# Nanobody loops against a helix-turn-helix regulator

The starting design is a nanobody modelled against a helix-turn-helix transcriptional regulator from Cystobacterineae. All structures and binding changes here are computed, not measured.

Target sequence: MSGLRRRILVGPTSRNIAESWKAPRAAVLRPIQESFFEQRALELTYRANDVRTVRVVEPHYLLLSWPAWFLLVWDHLRGAVRMLRVDRIESARLTGSTFRVRSSESMLATLGDVFAAL

Starting nanobody, numbered sequentially rather than by an antibody scheme: QVQLVESGGGSVQAGGSLRLSCAASGSVSDLLRLGWFRQAPGKEREGVAALNNVAGKAYYADSVKGRFTVSLDNAKNTVYLQMNSLKPEDTALYYCAADHELNLDILSPKGVDYWGQGTQVTVSA

Structure prediction before any mutation:
């Protein structure tokens, strides 16, 4: 539990996003939470505008920037660290693969200027 | 889909100022990075200035810090680049860029979903 607090980062209000953001559905949130807590890779469908992709990700950090929730992930599809809006996740399921949490320094880069641990 | 249209380019003498505008034809609320890149003849496209639209924080290439300012007008869906104290080395085709997923190297052209067609900035000695 104490290590979990270091994986939840808080930033400034995301007023630019507020009108388009929608609360994530519980059916999507449960596998995300399990992936995050159990450190198991997550297969998800991500929708931005009319573009839909399926990807396997490792959720390392949760970024809270009211009203928005973001996952800071290692994205296997893109081979890169990405910041995904949780409300853009259409579906999600756990996989059998596990991962180790990467350091916030290595994953946040310039985001560390505006996000901090609880 | 989002279309980006730049304007405000032109010719100016060194020490002068220009303001570039980038109008988006779609909603900018889903765009996590908004910014400006430039390409001089014979060179690779390089990041100039970008906003993290989550935090509203701006990031700049070292070569333009203190001289350029990037900003966003949400009501107009328009990104601006205020360029002051222009130098001949700033001569380039300037592109507006945006994407739906924030690249952690915020000045990298990788992962850009939308590019404008560019607007020319020419700075004479």
């Amino acid at each position: 539990m104490s290590g979990l607090r270091r994986r939840i980062l808080v930033g400034p209000t995301s007023r630019n996003i507020a009108e388009s953001w929608k609360a994530p559905r519980a059916a999507v949130l449960r596998p995300i939470q399990e992936s995050f807590f159990e450190q198991r890779a997550l297969e998800l469908t991500y929708r931005a505008n009319d573009v839909r992709t399926v990807r396997v990700v490792e959720p390392h950090y949760l970024l809270l920037s009211w009203p928005a929730w973001f996952l800071l992930v290692w994205d296997h599809l893109r081979g890169a660290v990405r910041m995904l809006r949780v409300d853009r996740i259409e579906s999600a399921r756990l996989t059998g693969s596990t991962f180790r949490v990467r350091s916030s320094e290595s994953m946040l880069a310039t985001l560390g200027d505006v996000f901090a641990a609880l | 889909q989002v279309q980006l249209v730049e304007s405000g380019g032109g010719s100016v003498q060194a020490g002068g100022s220009l303001r570039l505008s980038c109008a988006a034809s779609g909603s900018v609320s889903d765009l996590l990075r908004l910014g400006w890149f430039r390409q001089a003849p014979g060179k690779e496209r390089e990041g100039v200035a970008a906003l993290n639209n989550v935090a509203g924080k701006a990031y700049y290439a070292d070569s333009v810090k203190g001289r350029f300012t990037v900003s966003l007008d949400n009501a107009k869906n328009t990104v601006y680049l205020q360029m002051n104290s222009l130098k001949p080395e700033d001569t380039a085709l300037y592109y507006c860029a945006a994407d739906h997923e924030l690249n952690l190297d915020i000045l990298s052209p990788k992962g850009v979903d939308y590019w404008g067609q560019g607007t020319q900035v020419t700075v004479s000695a």

CDR1 sits against target S20, R85 and R88, while CDR2 touches target N16, F70 and M83. CDR3 lies along the target's strands, its E101 forming salt bridges with target R55 and R82. Each candidate mutates the current lead, initially this design, and is compared with it.

## The arginine-rich face

What happens with D30Q, N52M and N103D? Together they are predicted to strengthen binding greatly, and become part of the current lead. In CDR3, D103 adds a salt bridge to target R82, which asparagine only grazed. In CDR2, M52 packs against target L111 and V114. In CDR1, Q30 surrenders its salt bridges, making a backbone hydrogen bond to target R88 instead. No one mutation can take the credit.

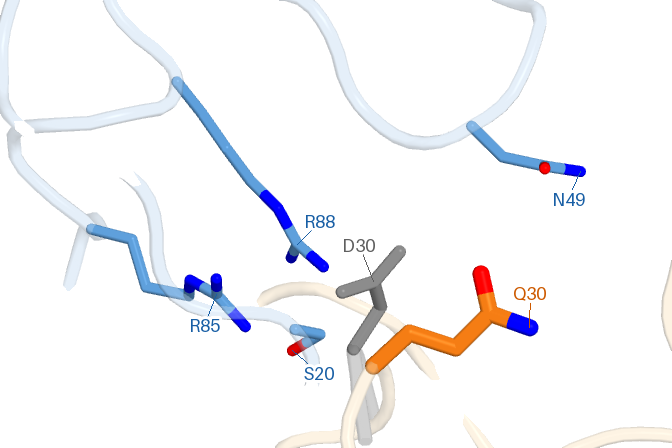
D30Q near target S20, R85 and R88, with the old side chain gray, the new one orange and target residues blue. Each close-up shows one of several predicted models, with close polar atoms joined by dashes; the text counts only contacts that most of the models share.

How do S29L, E101Q and Y114T fare? The modelled interaction gets much weaker. Q101 offers only neutral hydrogen bonds to target R55 and R82, a plausible cost. L29 shifts from target I17 and S20 to N16 and E19, while T114 keeps tyrosine's hydrogen bond to target N49.

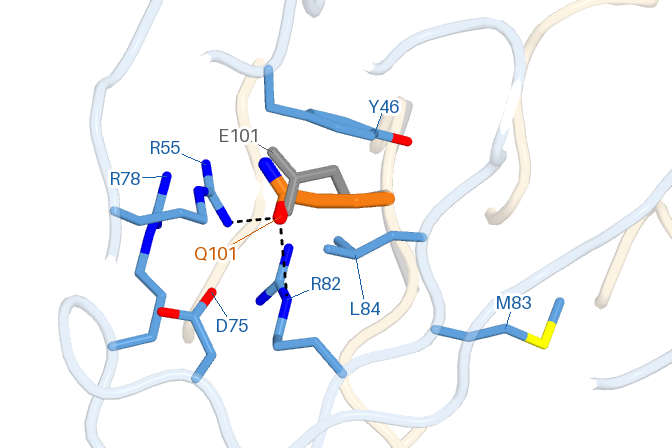
E101Q among target Y46, R55, R82 and L84.

What does K110R do in CDR3? It is predicted to boost binding and is kept. Lysine had no lasting contact, whereas arginine packs on target A80 and makes a backbone hydrogen bond with target R82. These gains apparently outweigh the nearby like charge.

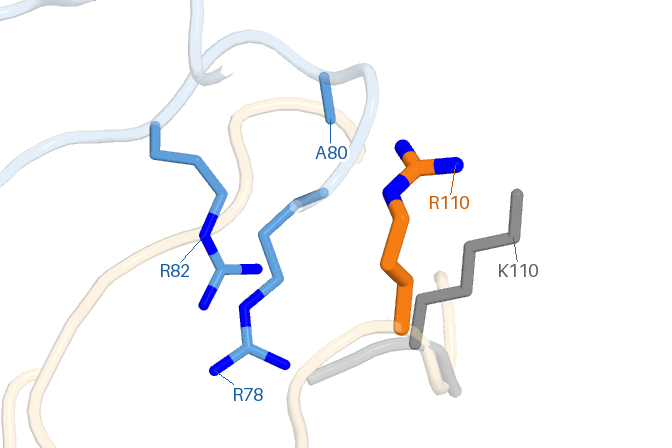
K110R beside target R78, A80 and R82.

What follows from Q30D, M52N, L102V and V112I? The set is predicted to be advantageous and becomes the current lead. The first two restore starting residues: D30 regains salt bridges to target R85 and R88, while N52 gives up methionine's packing. V102 preserves the packing and backbone pairing with target M83, and I112, like valine, makes no steady contact.

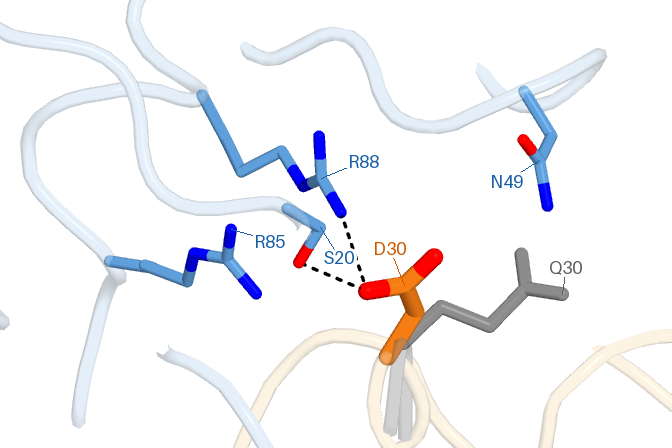
Q30D near target S20, R85 and R88.

## The patch around target M83 and its polar rim

What about V54T, Y59F, E101I and Y114W? They are predicted to be severely damaging, and no reliable bound arrangement emerges. Chemically, T54 brings a hydroxyl to where valine met target F70 and M83. F59 lacks the hydroxyl that could bond to target T110, I101 cannot form salt bridges, and W114 adds bulk. Their shares of the loss are unknown.

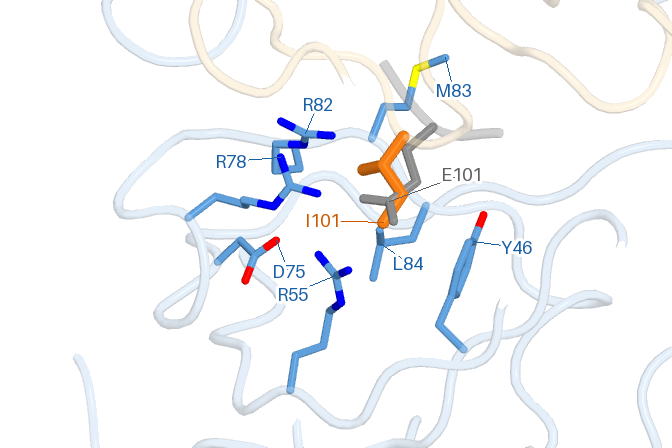
E101I with target R55, R82 and L84.

How does V102L behave alone? It is predicted to weaken binding. Leucine keeps the pairing with target M83 and also reaches target L111, but binder H100 loses its backbone hydrogen bond to target Y46. The smaller, beta-branched valine may better suit this strand-like stretch of CDR3.

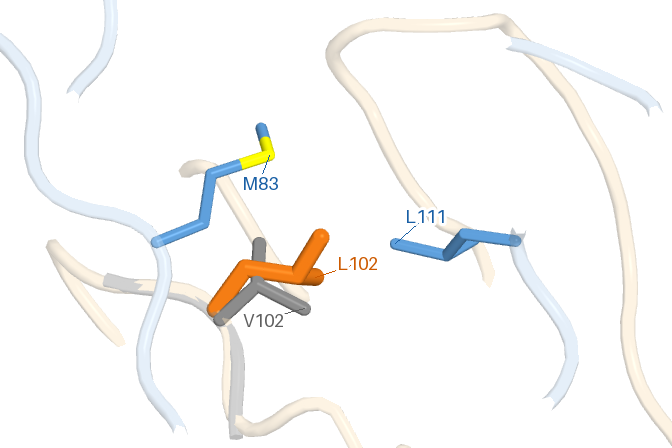
V102L beside target M83 and L111.

What is the effect of D103E? The modelled interaction gets weaker. Both acids pack against target R82 and form a salt bridge with it, so the contacts do not explain the difference. Glutamate's extra flexibility may cost something.

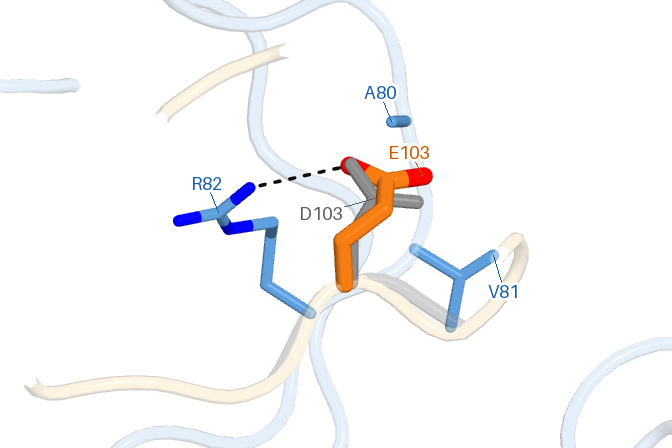
D103E next to target A80, V81 and R82.

What does V54L do in CDR2? It is predicted to diminish binding sharply. Leucine adds target S14, S65 and F115 to valine's contacts with F70 and M83, yet binder H100 loses touch with target Y46 and V51. The extra bulk may shift how the whole nanobody sits.

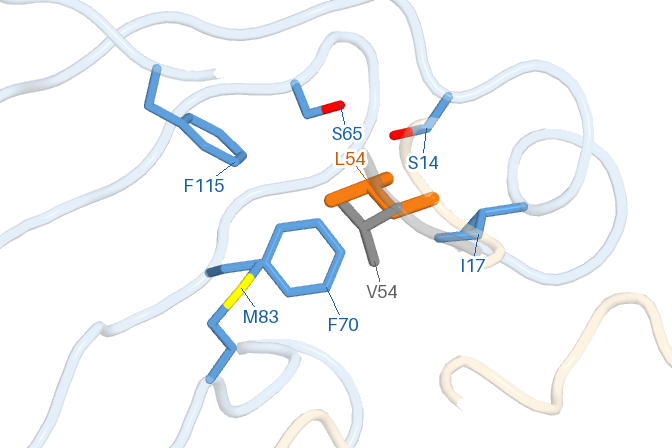
V54L among target S14, S65, F70, M83 and F115.

How does D99E compare? It is predicted to be tolerated, with no clear change, so the current lead retains D99. Either acid reaches target R82 from this CDR3 position, suggesting that length matters less here than at 103.

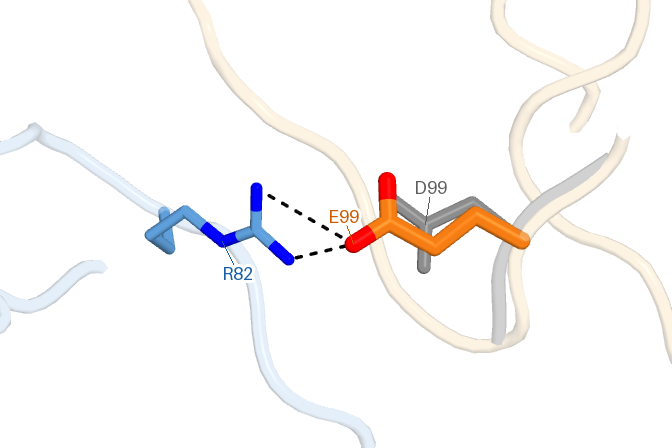
D99E beside target R82.

## CDR3 along the target strands

What comes of L32V, D103P, R110F and G111W? They are predicted to weaken binding drastically, leaving no trustworthy model of the complex. V32 shortens a side chain that touched target F70. The others replace residues engaging target R82, and proline or a bulky substitute for glycine could also distort the loop.

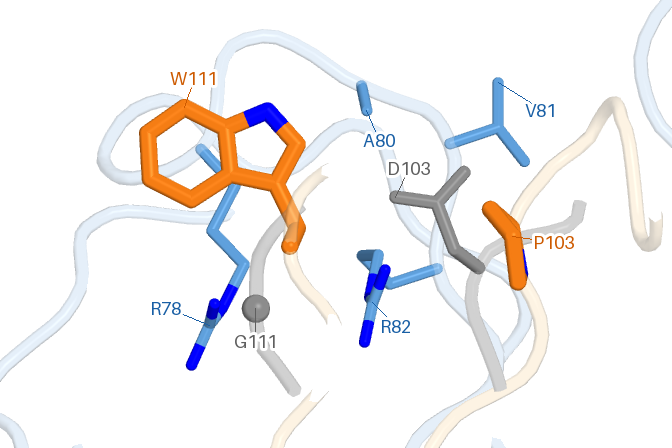
D103P and G111W near target R78, V81 and R82.

And H100D, V102L and R110K? The modelled interaction becomes far weaker. D100 still touches target A48 but loses Y46 and V51, K110 only brushes target R82, and binder L104 loses its backbone pairing with target V81. Positions 102 and 110 both return to residues disfavored in single comparisons, so D100's own effect is unclear.

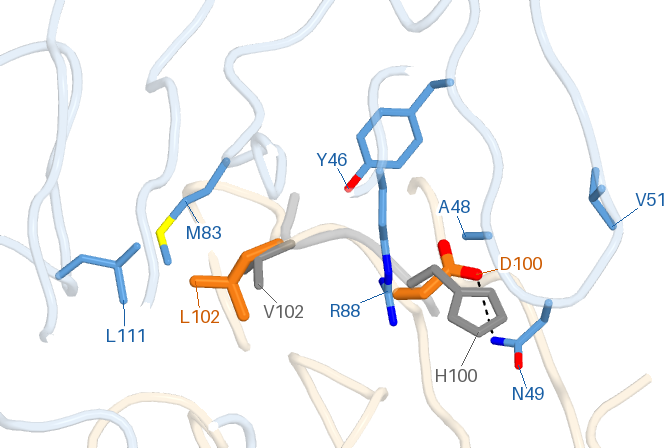
H100D and V102L with target Y46, A48, V51 and M83.

How do E101P, R110Y and D113N turn out? They are predicted to be highly damaging. P101 retains packing on target Y46, R82 and L84 but forms no salt bridges. Y110 keeps only target R78, and binder N113 loses aspartate's contact with target V51. Any of these losses could contribute.

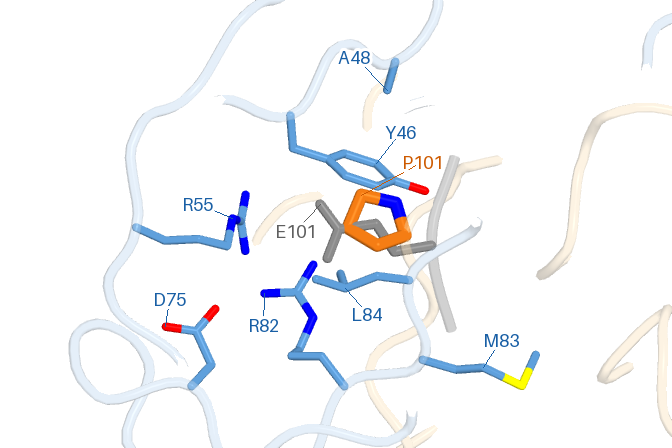
E101P among target Y46, R55, R82 and L84.

## The flanking loops and the CDR3 core

What results from L32M, V54L and Y114M? A large drop in binding is predicted. M32 still packs on target F70, while M114 trades a hydrogen bond to target D50 and packing on V51 for contact with N49. Binder H100 again loses target Y46 and V51, as with V54L alone, which may account for much of the drop.

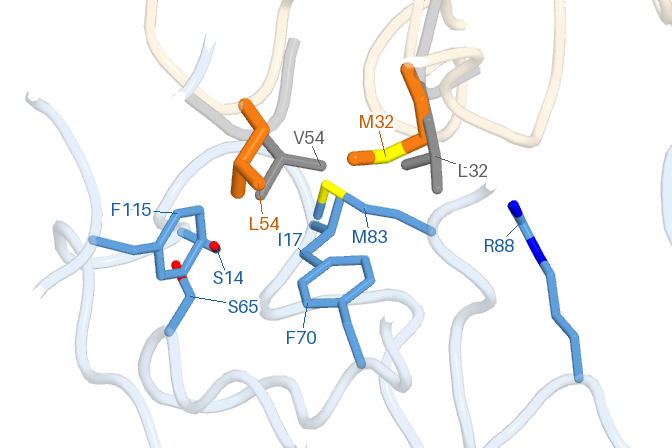
V54L and L32M near target F70, M83 and F115.

Where do D30E, A55Y, R110K and D113M lead? They are predicted to diminish binding substantially. Y55 leaves target V114 to pack on P12, M83 and F115 and hydrogen-bond to S65. However, E30 loses target S20 and R85, and K110 loses its packing on target R78 and A80. M113 still touches target V51. The added aromatic contacts do not rescue this combination.

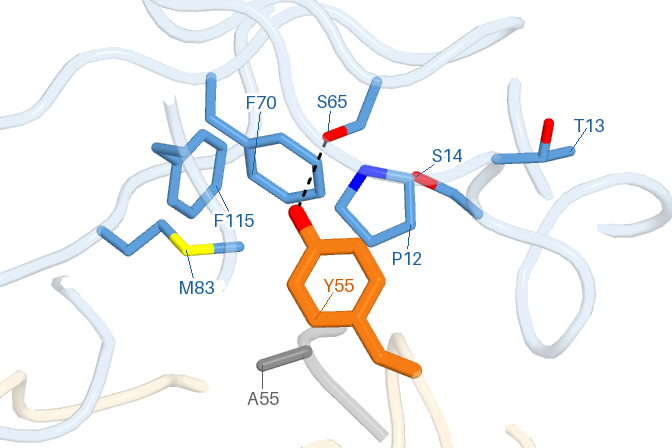
A55Y among target P12, S65, M83 and F115.

What happens under H100N, V102L and G111D? The modelled interaction weakens markedly. N100 exchanges target Y46 and V51 for hydrogen bonds to N49 and R88, while L102 stays on target M83. D111 touches target R78 but loses glycine's backbone bond to R82, and binder D99's salt bridge disappears too, suggesting a rearranged loop.

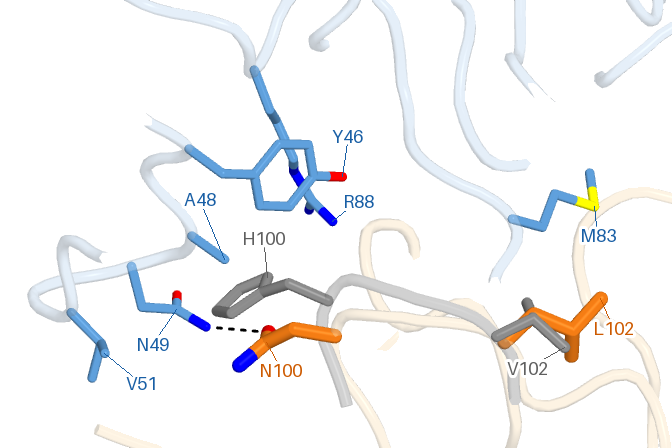
H100N and V102L with target Y46, N49, M83 and R88.

What do A58P, V102L and R110K bring? They are predicted to weaken binding considerably. Neither residue at CDR2 position 58 holds a target contact, though proline could alter the backbone. K110 loses packing on target R78 and A80, and L102 again comes with the loss of binder H100's bond to target Y46. These two reversions may suffice as an explanation.

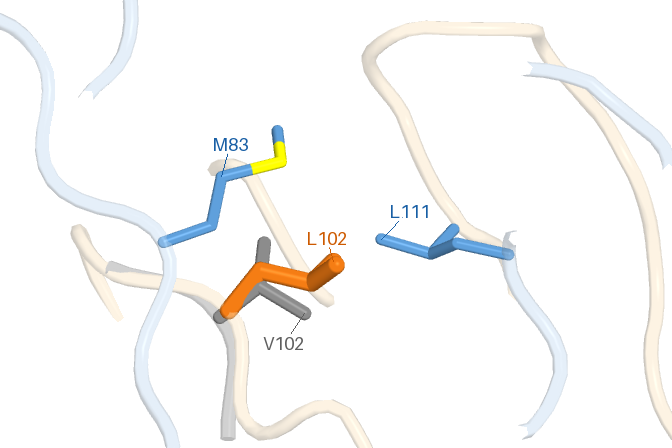
V102L next to target M83 and L111.

How does the complex respond to E101D, G111A and D113I? The set is predicted to be strongly damaging. D101 keeps the salt bridges to target R55 and R82 but stops packing on R82. A111 loses the backbone bond to that arginine, while I113 still touches target V51. Preserving the charge at 101 is not enough in this combination.

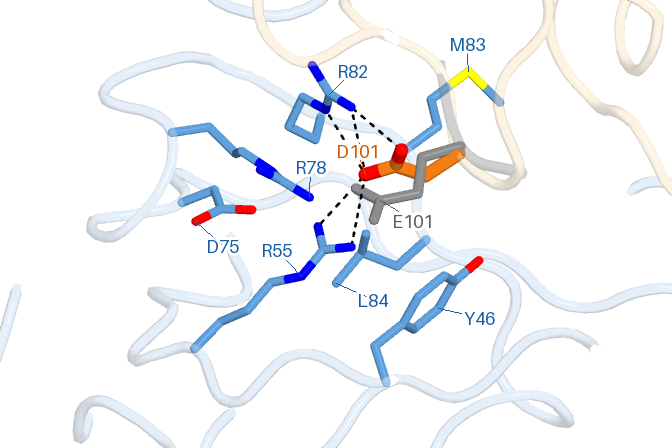
E101D among target Y46, R55, R82 and L84.

## What this target wants

The best design carries L102V, N103D, K110R and V112I, and is predicted to bind far more strongly than the start.

Its sequence: QVQLVESGGGSVQAGGSLRLSCAASGSVSDLLRLGWFRQAPGKEREGVAALNNVAGKAYYADSVKGRFTVSLDNAKNTVYLQMNSLKPEDTALYYCAADHEVDLDILSPRGIDYWGQGTQVTVSA

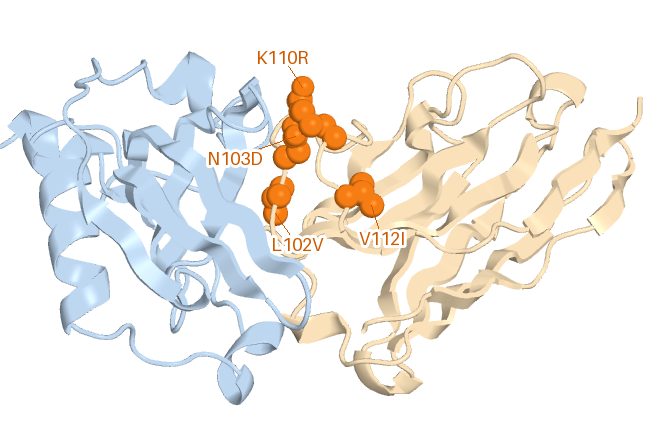
The whole final complex, with the target pale blue, the binder pale orange and side chains that differ from the start as orange spheres.

The predictions favor acids facing the target's arginines: binder D30 at R85 and R88, E101 at R55 and R82, and D99 and D103 at R82. Position 99 accepts either acid, while 103 prefers aspartate. They also favor compact valines at 54 and 102 against target M83, and arginine over lysine at 110. Binder L104 packs against target L72, V81 and L111, though it is never varied.

Keeping binder H100, E101, G111 and Y114 looks prudent, but their replacements appear only in combinations. The predictions argue against leucine at 54 or 102, and against adding contacts at the expense of CDR3's backbone hydrogen bonds to the target.